# Mutating a minibinder against the thioesterase YigI

The target is the medium/long-chain acyl-CoA thioesterase YigI from Actinomycetota.

Target sequence: MPGQAIDDLTAWLGLTWESAERVRLTIRPELINPAGLLAGPVAYAMVDYSMGSALWQQRSKGERIATIGISINYVQTARGGDVICESVVDRRNDRVAVLRSEVHHEDGRLLATAVGSFAIFPRERLRGFERGPAFPNA

Starting minibinder: RRRRRFYHIWFDDDDKIEPFYLFYFRDDGKAFYIFGSSKGDPFQIFPDDEVSEDMKEFVEYMEEAAEEAEEFEAQ

The two are predicted to dock like this:
Amino acid sequence: MPGQAIDDLTAWLGLTWESAERVRLTIRPELINPAGLLAGPVAYAMVDYSMGSALWQQRSKGERIATIGISINYVQTARGGDVICESVVDRRNDRVAVLRSEVHHEDGRLLATAVGSFAIFPRERLRGFERGPAFPNA
Amino acid sequence: RRRRRFYHIWFDDDDKIEPFYLFYFRDDGKAFYIFGSSKGDPFQIFPDDEVSEDMKEFVEYMEEAAEEAEEFEAQ
Repeated sequence: MPGQAIDDLTAWLGLTWESAERVRLTIRPELINPAGLLAGPVAYAMVDYSMGSALWQQRSKGERIATIGISINYVQTARGGDVICESVVDRRNDRVAVLRSEVHHEDGRLLATAVGSFAIFPRERLRGFERGPAFPNA
Repeated sequence: RRRRRFYHIWFDDDDKIEPFYLFYFRDDGKAFYIFGSSKGDPFQIFPDDEVSEDMKEFVEYMEEAAEEAEEFEAQ
């Protein structure tokens, strides 16, 4: 799981996985809102992706997951440097999971906290999406 | 029972993670389904009468999961 981005969005964000539960990025000018601060949606993306990978690591073969919802609280701002998000699976059963995350600046400041819910389902439930992964050519 | 839902779906096709998005609108007797991938695949829009029963069953499963998750979080 450690390493590179898994899609175009995470590649553009500069997101790297240090483990399934832990992602990092470096703040760049493109990630800054008009007030000169890290845009809130960047922290949200870090949360969503790290919650997803944390849960994905626990899956059985043939299971798939989907974000249902995430509640994020923005605590402090950041202007530069590295940002780290750590996520853990708090509880799960065969159908749903609850996760918690914290987003920290590399200097130790807490930037955001979050709680999220994910659905867990067998891949066969995606068959109505043109065979398997639900993409037109997949 | 008809709300606008957005699902960030994770799946594995031959050991690759390929996240994608499902977003749908439901408004009294009409629903639209929008599918796309964060890997740059084109988004596709399906009106309710062009959506398969399997797809409708998936959305129903996800709605039930969302209700269950609310109970789970309330613990």

Every structure and every effect on binding described here is a computer prediction, not a measurement.

1. Phe11Tyr adds a hydroxyl to a ring on the binder's first strand that only grazes the target's Trp56, Arg64 and Leu126. The predicted call is no difference. Tyrosine merely brushes target Trp56, and its hydroxyl finds no steady partner. The starting sequence remains the working design.

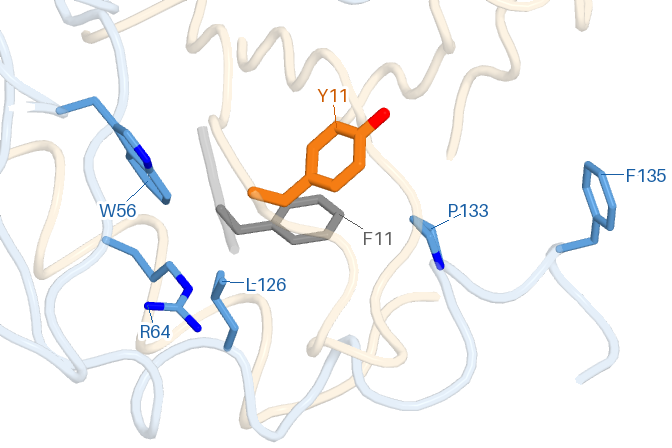
Phe11Tyr with target Trp56, Arg64 and Leu126; in close-ups the old side chain is gray, the new one orange and the target's residues blue. The close-ups each come from a single predicted structure, whose polar contacts are dashed; a bond that most other predictions lack is treated as absent in the text.

2. Trp10Tyr comes with Ser37Gly. Binder Trp10 packs against target Ile6, Tyr49, Gly52, Trp56 and Ile65, while binder Ser37 has no steady target contact. The predicted effect is that binding gets neither stronger nor weaker. Tyrosine covers less surface but hydrogen-bonds to target Asp48, and Gly37 stays clear of the target. Another aromatic ring seems an acceptable substitute, though neither mutation is kept.

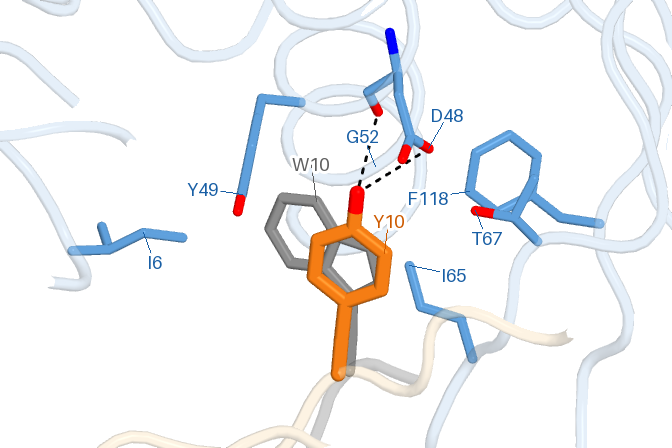
Trp10Tyr with target Ile6, Asp48, Tyr49, Gly52 and Ile65.

3. Ile9Val shortens a strand residue resting on target Ala66, and Glu57Pro replaces a helix residue with no lasting target contact. The predicted outcome is a loss of affinity, and the pair is dropped. The complex cannot be modelled reliably, so there are no new contacts to read. Proline lacks the backbone NH that a helix needs, making it a plausible culprit, but the smaller valine could also contribute.

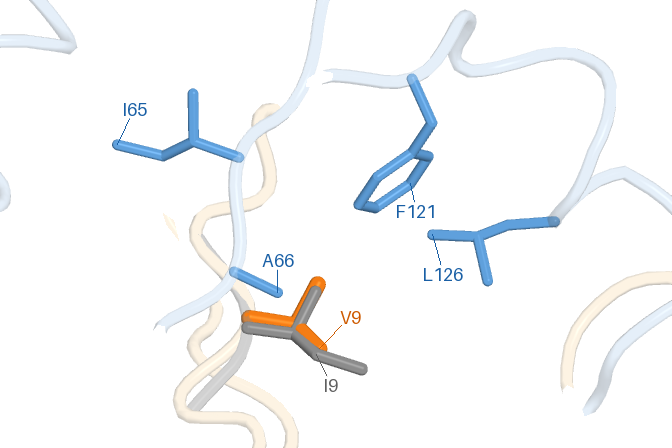
Ile9Val with target Ile65, Ala66, Phe121 and Leu126.

4. Gln75Leu changes the binder's C-terminal residue, which lightly touches target Arg91. The computed call is no difference. Leucine does pack against that arginine, but a contact at the exposed end of a chain may be worth little. Glutamine stays.

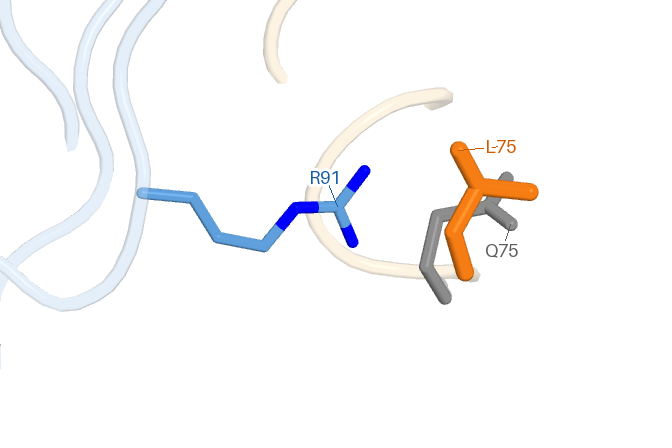
Gln75Leu with target Arg91.

5. Trp10Tyr returns, paired with Ile17Pro. Binder Trp10 fills the patch around target Gly52, and Ile17, on the second strand, leans on target Met1. Binding is expected to get neither stronger nor weaker. Tyr10 packs on target Gly52, Trp56 and Ile65, while Pro17 touches Met1 and Trp56. Both apparently cover enough of the old surface, and the working design is unchanged.

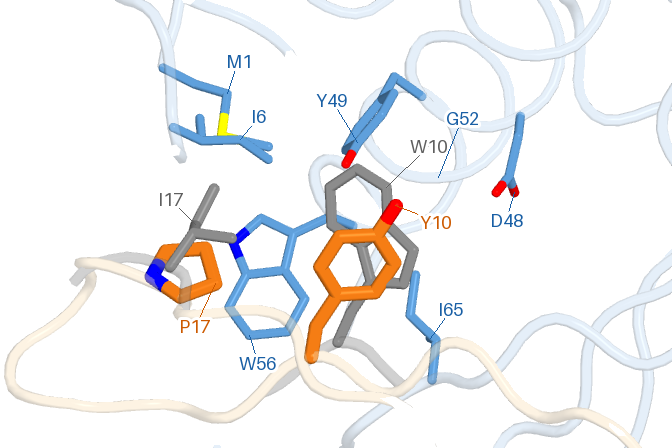
Trp10Tyr and Ile17Pro with target Met1, Gly52, Trp56 and Ile65.

6. Tyr7Asn removes a first-strand ring that skims target Ala66, Thr67 and Ile68. The prediction is no change in affinity. Asparagine makes equally faint contact with target Tyr44, Asp48 and Thr67, suggesting that the ring was contributing little. The mutation is set aside.

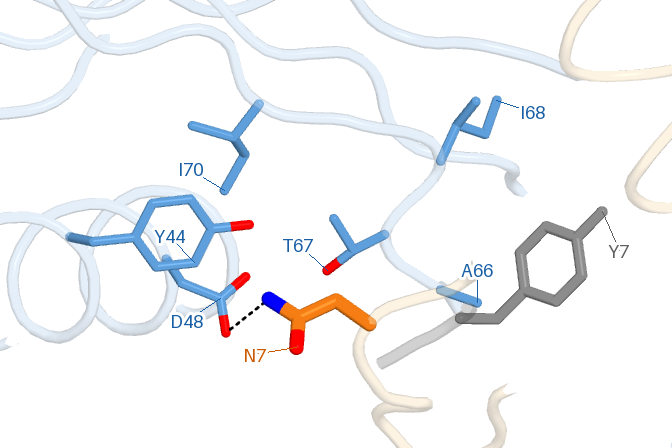
Tyr7Asn with target Tyr44, Asp48, Ala66, Thr67 and Ile68.

7. Lys39Glu reverses a charge in a binder loop at the fringe of target Asp7 and Asp8. The modelled call is no difference. Glutamate puts a negative charge near target Asp8, which should repel it, but an exposed loop can probably let water screen the charges. Lysine stays.

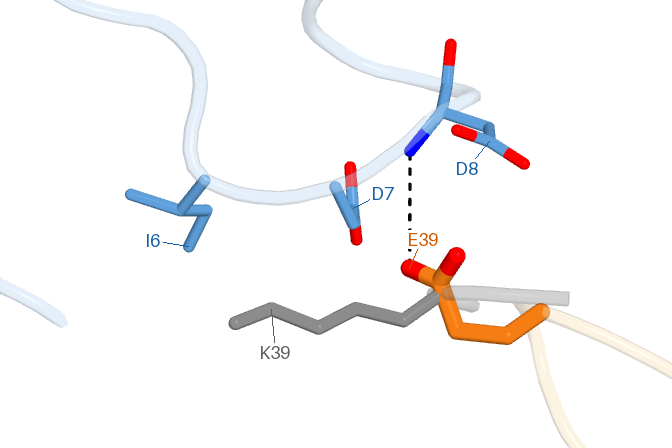
Lys39Glu with target Ile6, Asp7 and Asp8.

8. Phe11Trp enlarges the ring that grazes target Trp56, Arg64 and Leu126, and Ile17Val trims the side chain on target Met1. Binding is predicted to get neither stronger nor weaker. Trp11 packs on target Leu126, and Val17 trades Met1 for Trp56. This looks like a reshuffling of comparable hydrophobic contacts, and neither mutation is adopted.

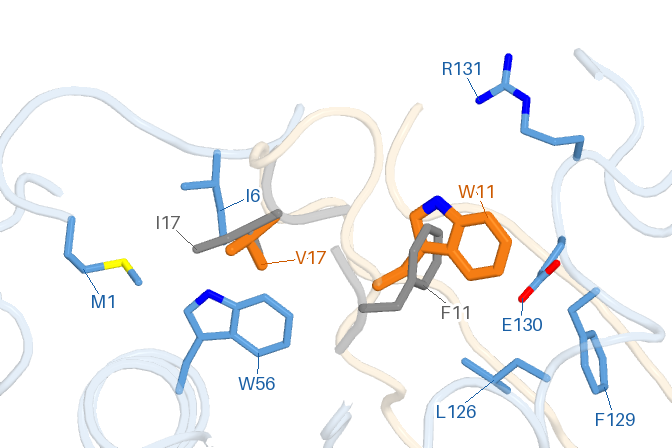
Phe11Trp and Ile17Val with target Met1, Trp56 and Leu126.

9. Phe6Trp enlarges a first-strand residue in slight contact with target Thr67 and Ile68. The predicted outcome is unchanged affinity. Tryptophan touches the same residues just as lightly, so its extra surface seems to go unused. Phenylalanine stays.

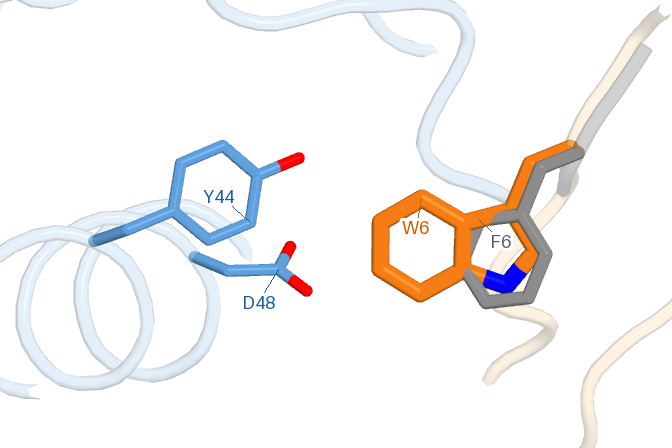
Phe6Trp with target Tyr44 and Asp48.

10. Glu64Ala removes a salt bridge between the binder's helix and target Arg95. The predicted call is no difference. Alanine hardly reaches the arginine, but binder Glu68 still pairs with it, and binder Glu57 gains a bridge to target Arg127. Either might cushion the loss. The working design keeps Glu64.

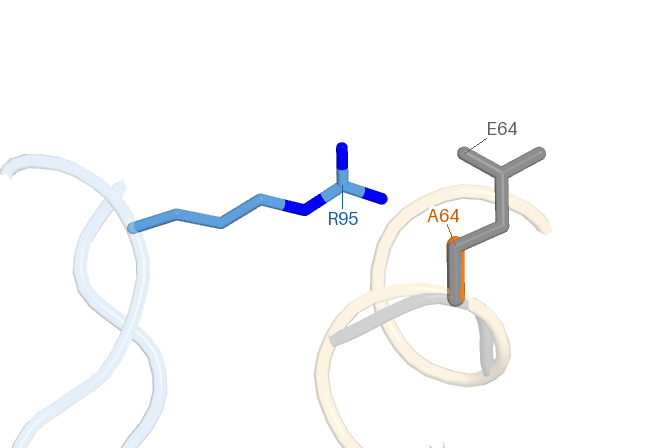
Glu64Ala with target Arg95.

11. Glu73Tyr alters a residue near the helix's end that packs on target Val98 and hydrogen-bonds to Ser117. The predicted effect is that binding gets neither stronger nor weaker. Tyrosine lies on target Val98 and Val115 and hydrogen-bonds to the backbone of Gly116. That appears to be an even exchange, and it is not carried forward.

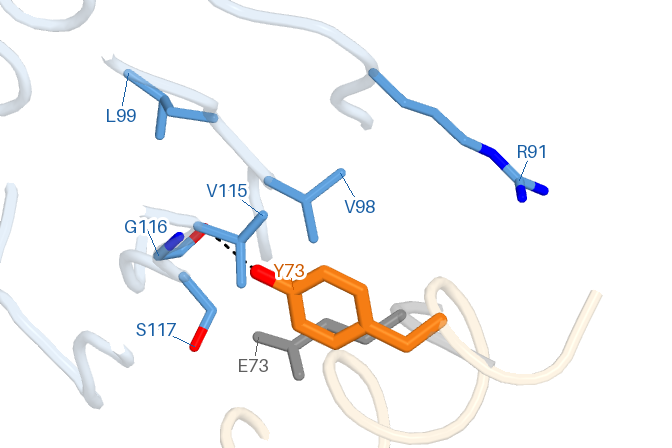
Glu73Tyr with target Val98, Val115, Gly116 and Ser117.

12. Ala65Leu lengthens a helix side chain that only just reaches target Ile68, Arg95, Val96 and Ala119. The predicted outcome is a gain of affinity. Leucine packs against target Arg95 and Ala119, probably filling space that alanine left empty. The gain comes even though binder Tyr61 loses its contact with target Arg95 and its hydrogen bond to Ile120, and binder Glu68 its bond to target Asn93. This variant becomes the working design.

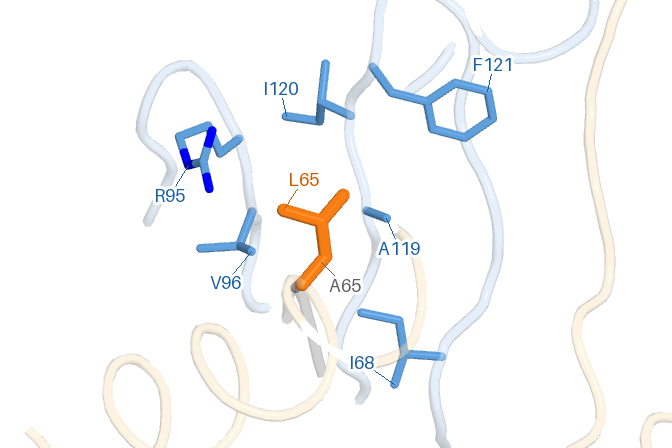
Ala65Leu with target Ile68, Arg95, Val96 and Ala119.

13. Glu73Leu, made on the Leu65 design, replaces a glutamate that now touches target Val98 and Val115 as well as bonding to Ser117. The computed call is no difference. Leucine retains only the Val98 contact, which suggests that the hydrogen bond is dispensable. Glutamate stays.

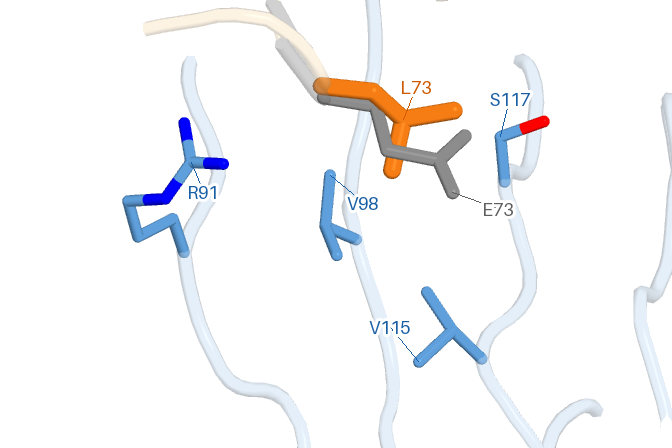
Glu73Leu with target Val98, Val115 and Ser117.

14. Phe72Leu is combined with Glu73Arg. Binder Phe72 packs on target Arg91, Arg92, Val96 and Val98, and Glu73 on Val98 and Val115. Binding is expected to be neither stronger nor weaker. Leu72 keeps the ring's partners and adds target Ala97, while Arg73 touches Val115 and makes a backbone hydrogen bond with Arg91. An aliphatic side chain can apparently stand in for the ring, but the pair is not kept.

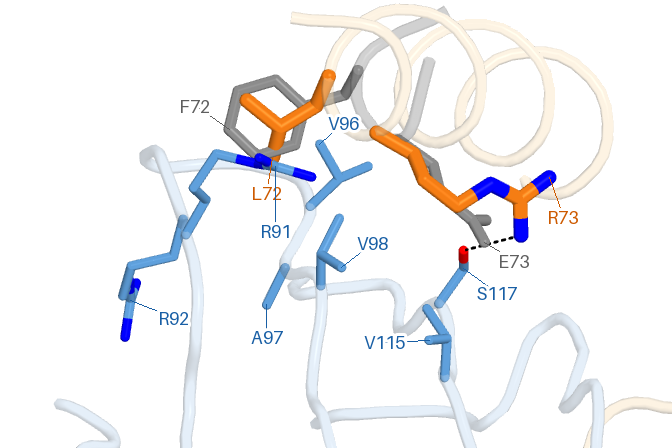
Phe72Leu and Glu73Arg with target Arg91, Arg92, Val96, Val98 and Val115.

15. Phe6Asn removes the ring that brushes target Thr67 and Ile68, and Glu73Ile removes the carboxylate bonded to target Ser117. The prediction is no change in affinity. Asn6 remains marginal, and Ile73 rests on target Val98. Both positions seem indifferent to quite varied chemistry, and the working design stands.

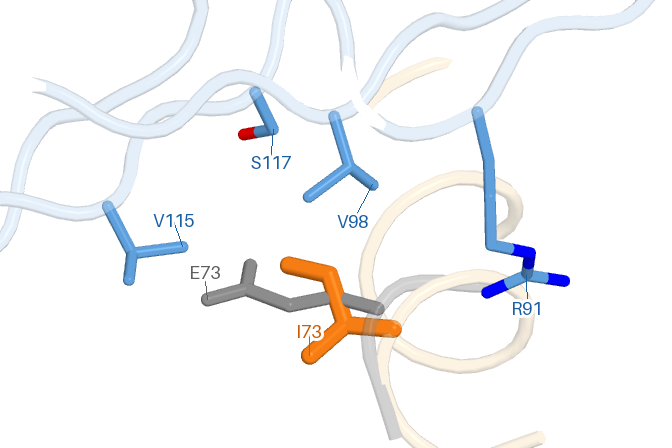
Glu73Ile with target Val98, Val115 and Ser117.

16. Phe11Tyr reappears alongside Pro19Phe. Binder Phe11 has only glancing contacts, including target Arg64, and Pro19, on the second strand, packs on target Ile6. The predicted call is much better. Phe19 spreads across target Ile6, Asp7 and Tyr49, Tyr11 packs on target Arg64, and binder Tyr21 gains a hydrogen bond to target Asp7. The larger ring at 19 plausibly buries surface that proline could not reach. Phe11Tyr made no difference alone on the starting design, which points toward Phe19, but Pro19Phe is never tested by itself. Both mutations join the working design.

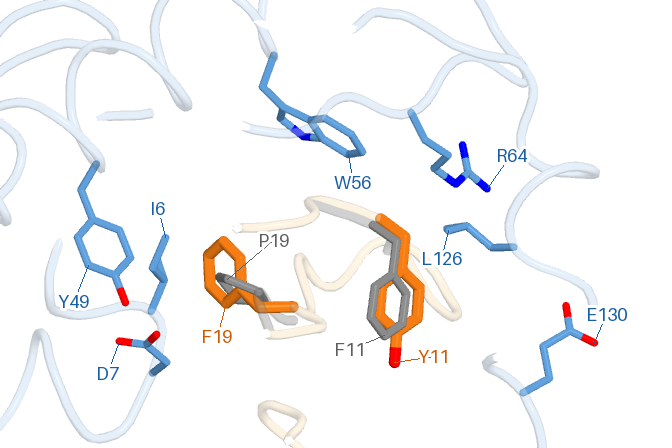
Pro19Phe and Phe11Tyr with target Ile6, Asp7, Tyr49 and Arg64.

17. Asp12Lys comes with Glu50Asp. Binder Asp12 packs on target Trp56 and forms salt bridges with Arg59 and Arg64, whereas Glu50, in a loop, scarcely meets target Ala134. The predicted effect is that binding gets weaker. Lys12 still touches Trp56 but loses the bridges and places a positive charge beside Arg59, while Asp50 remains peripheral. The charge reversal is the more probable cause, though it is not isolated. Both are discarded.

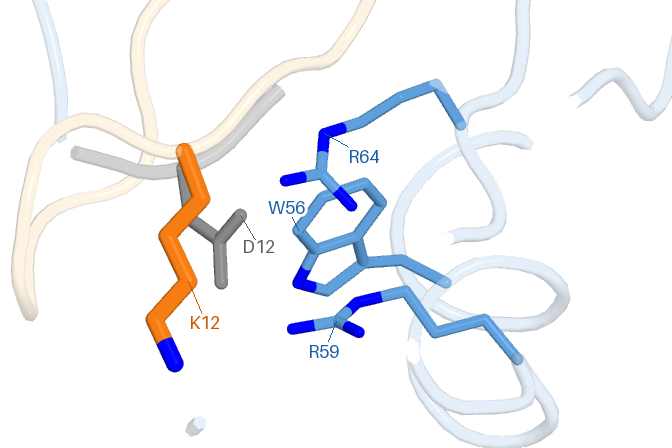
Asp12Lys with target Trp56, Arg59 and Arg64.

18. His8Arg is paired with Trp10Tyr. Binder His8 hydrogen-bonds to target Asp48 and packs on Asp48 and Tyr49, and Trp10 also touches Tyr49 within its broad patch. The predicted outcome is a loss of affinity. Arg8 forms a salt bridge with Asp48, but neither new side chain packs on Tyr49. Tyr10 was tolerated earlier, so suspicion falls on arginine, or on the combination in this newer background. The working design keeps His8 and Trp10.

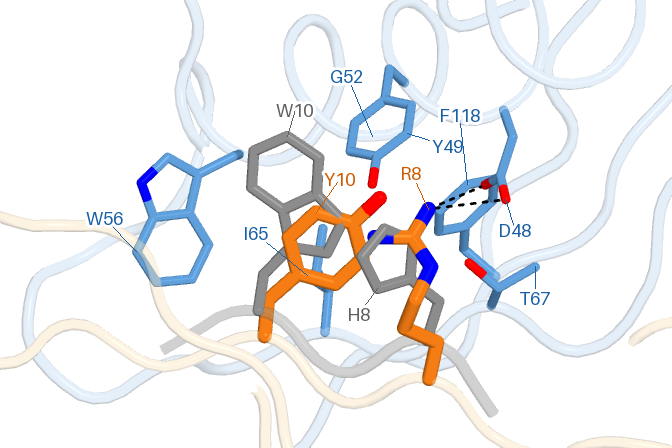
His8Arg and Trp10Tyr with target Asp48, Tyr49, Gly52 and Trp56.

19. Trp10Ser and Tyr21Ser replace the binder ring lying across target Ile6, Tyr49, Gly52, Ser53, Trp56 and Ile65, and the one hydrogen-bonded to target Asp7. The modelled call is much worse. Ser10 keeps only its backbone pairing with Ile65, Ser21 has no steady contact, and binder Phe19 loses target Asp7. Uncovering so much surface probably explains the drop, though the blame cannot be divided between the mutations. Neither is kept.

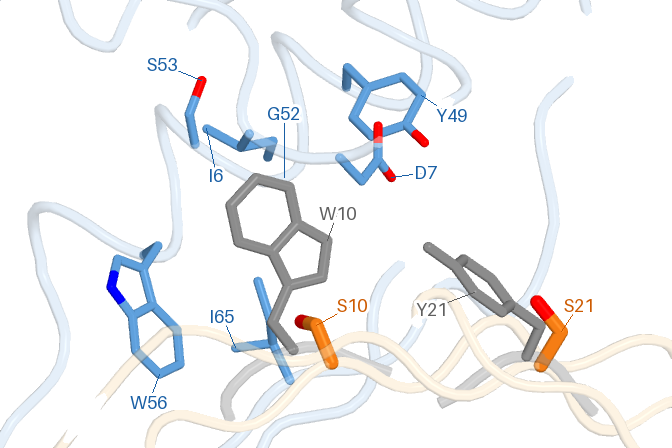
Trp10Ser and Tyr21Ser with target Ile6, Asp7, Tyr49, Gly52 and Trp56.

The best design overall is variant 16, which carries Phe11Tyr, Pro19Phe and Ala65Leu. Its interface is modelled with confidence, and it is predicted to bind far better than the starting design.

Final sequence: RRRRRFYHIWYDDDDKIEFFYLFYFRDDGKAFYIFGSSKGDPFQIFPDDEVSEDMKEFVEYMEELAEEAEEFEAQ

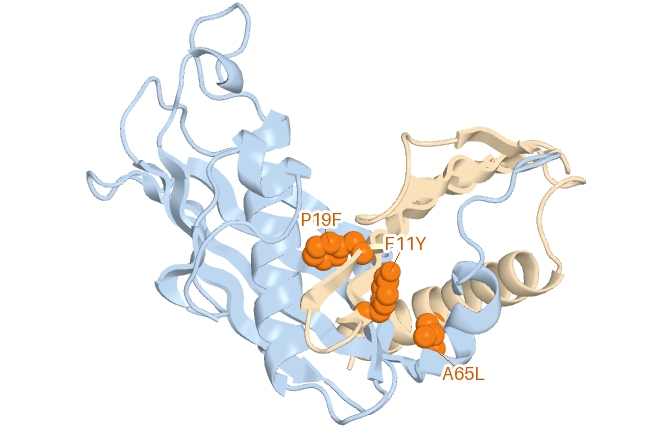
The whole final complex, with the target pale blue, the binder pale orange and the side chains that differ from the start as orange spheres.

For this target, the predictions favor a binder strand whose backbone, at positions 8 and 10, pairs with target Thr67 and Ile65. Along it, they favor histidine at 8 against target Asp48 and Tyr49, a large aromatic at 10 over target Gly52, and an acid at 12 facing target Arg59 and Arg64. The best model adds Tyr11 against target Arg64, Phe19 over target Ile6 and Tyr49, and Tyr21 bonded to target Asp7.

On the helix, the predictions favor leucine over alanine at 65, against target Arg95 and Ala119. Binder Phe58 and Met62 pack around target Phe121, although neither was mutated, and position 72 appears to accept phenylalanine or leucine over target Val96 and Val98. Binder positions 6, 7, 17, 39, 64, 73 and 75 tolerate the substitutions tried without any predicted gain.

The mutations to avoid, each seen only as part of a pair, are those in variants predicted to bind more weakly: most plausibly proline at 57 in the helix, arginine at 8, lysine at 12, and small side chains replacing the rings at 10 and 21.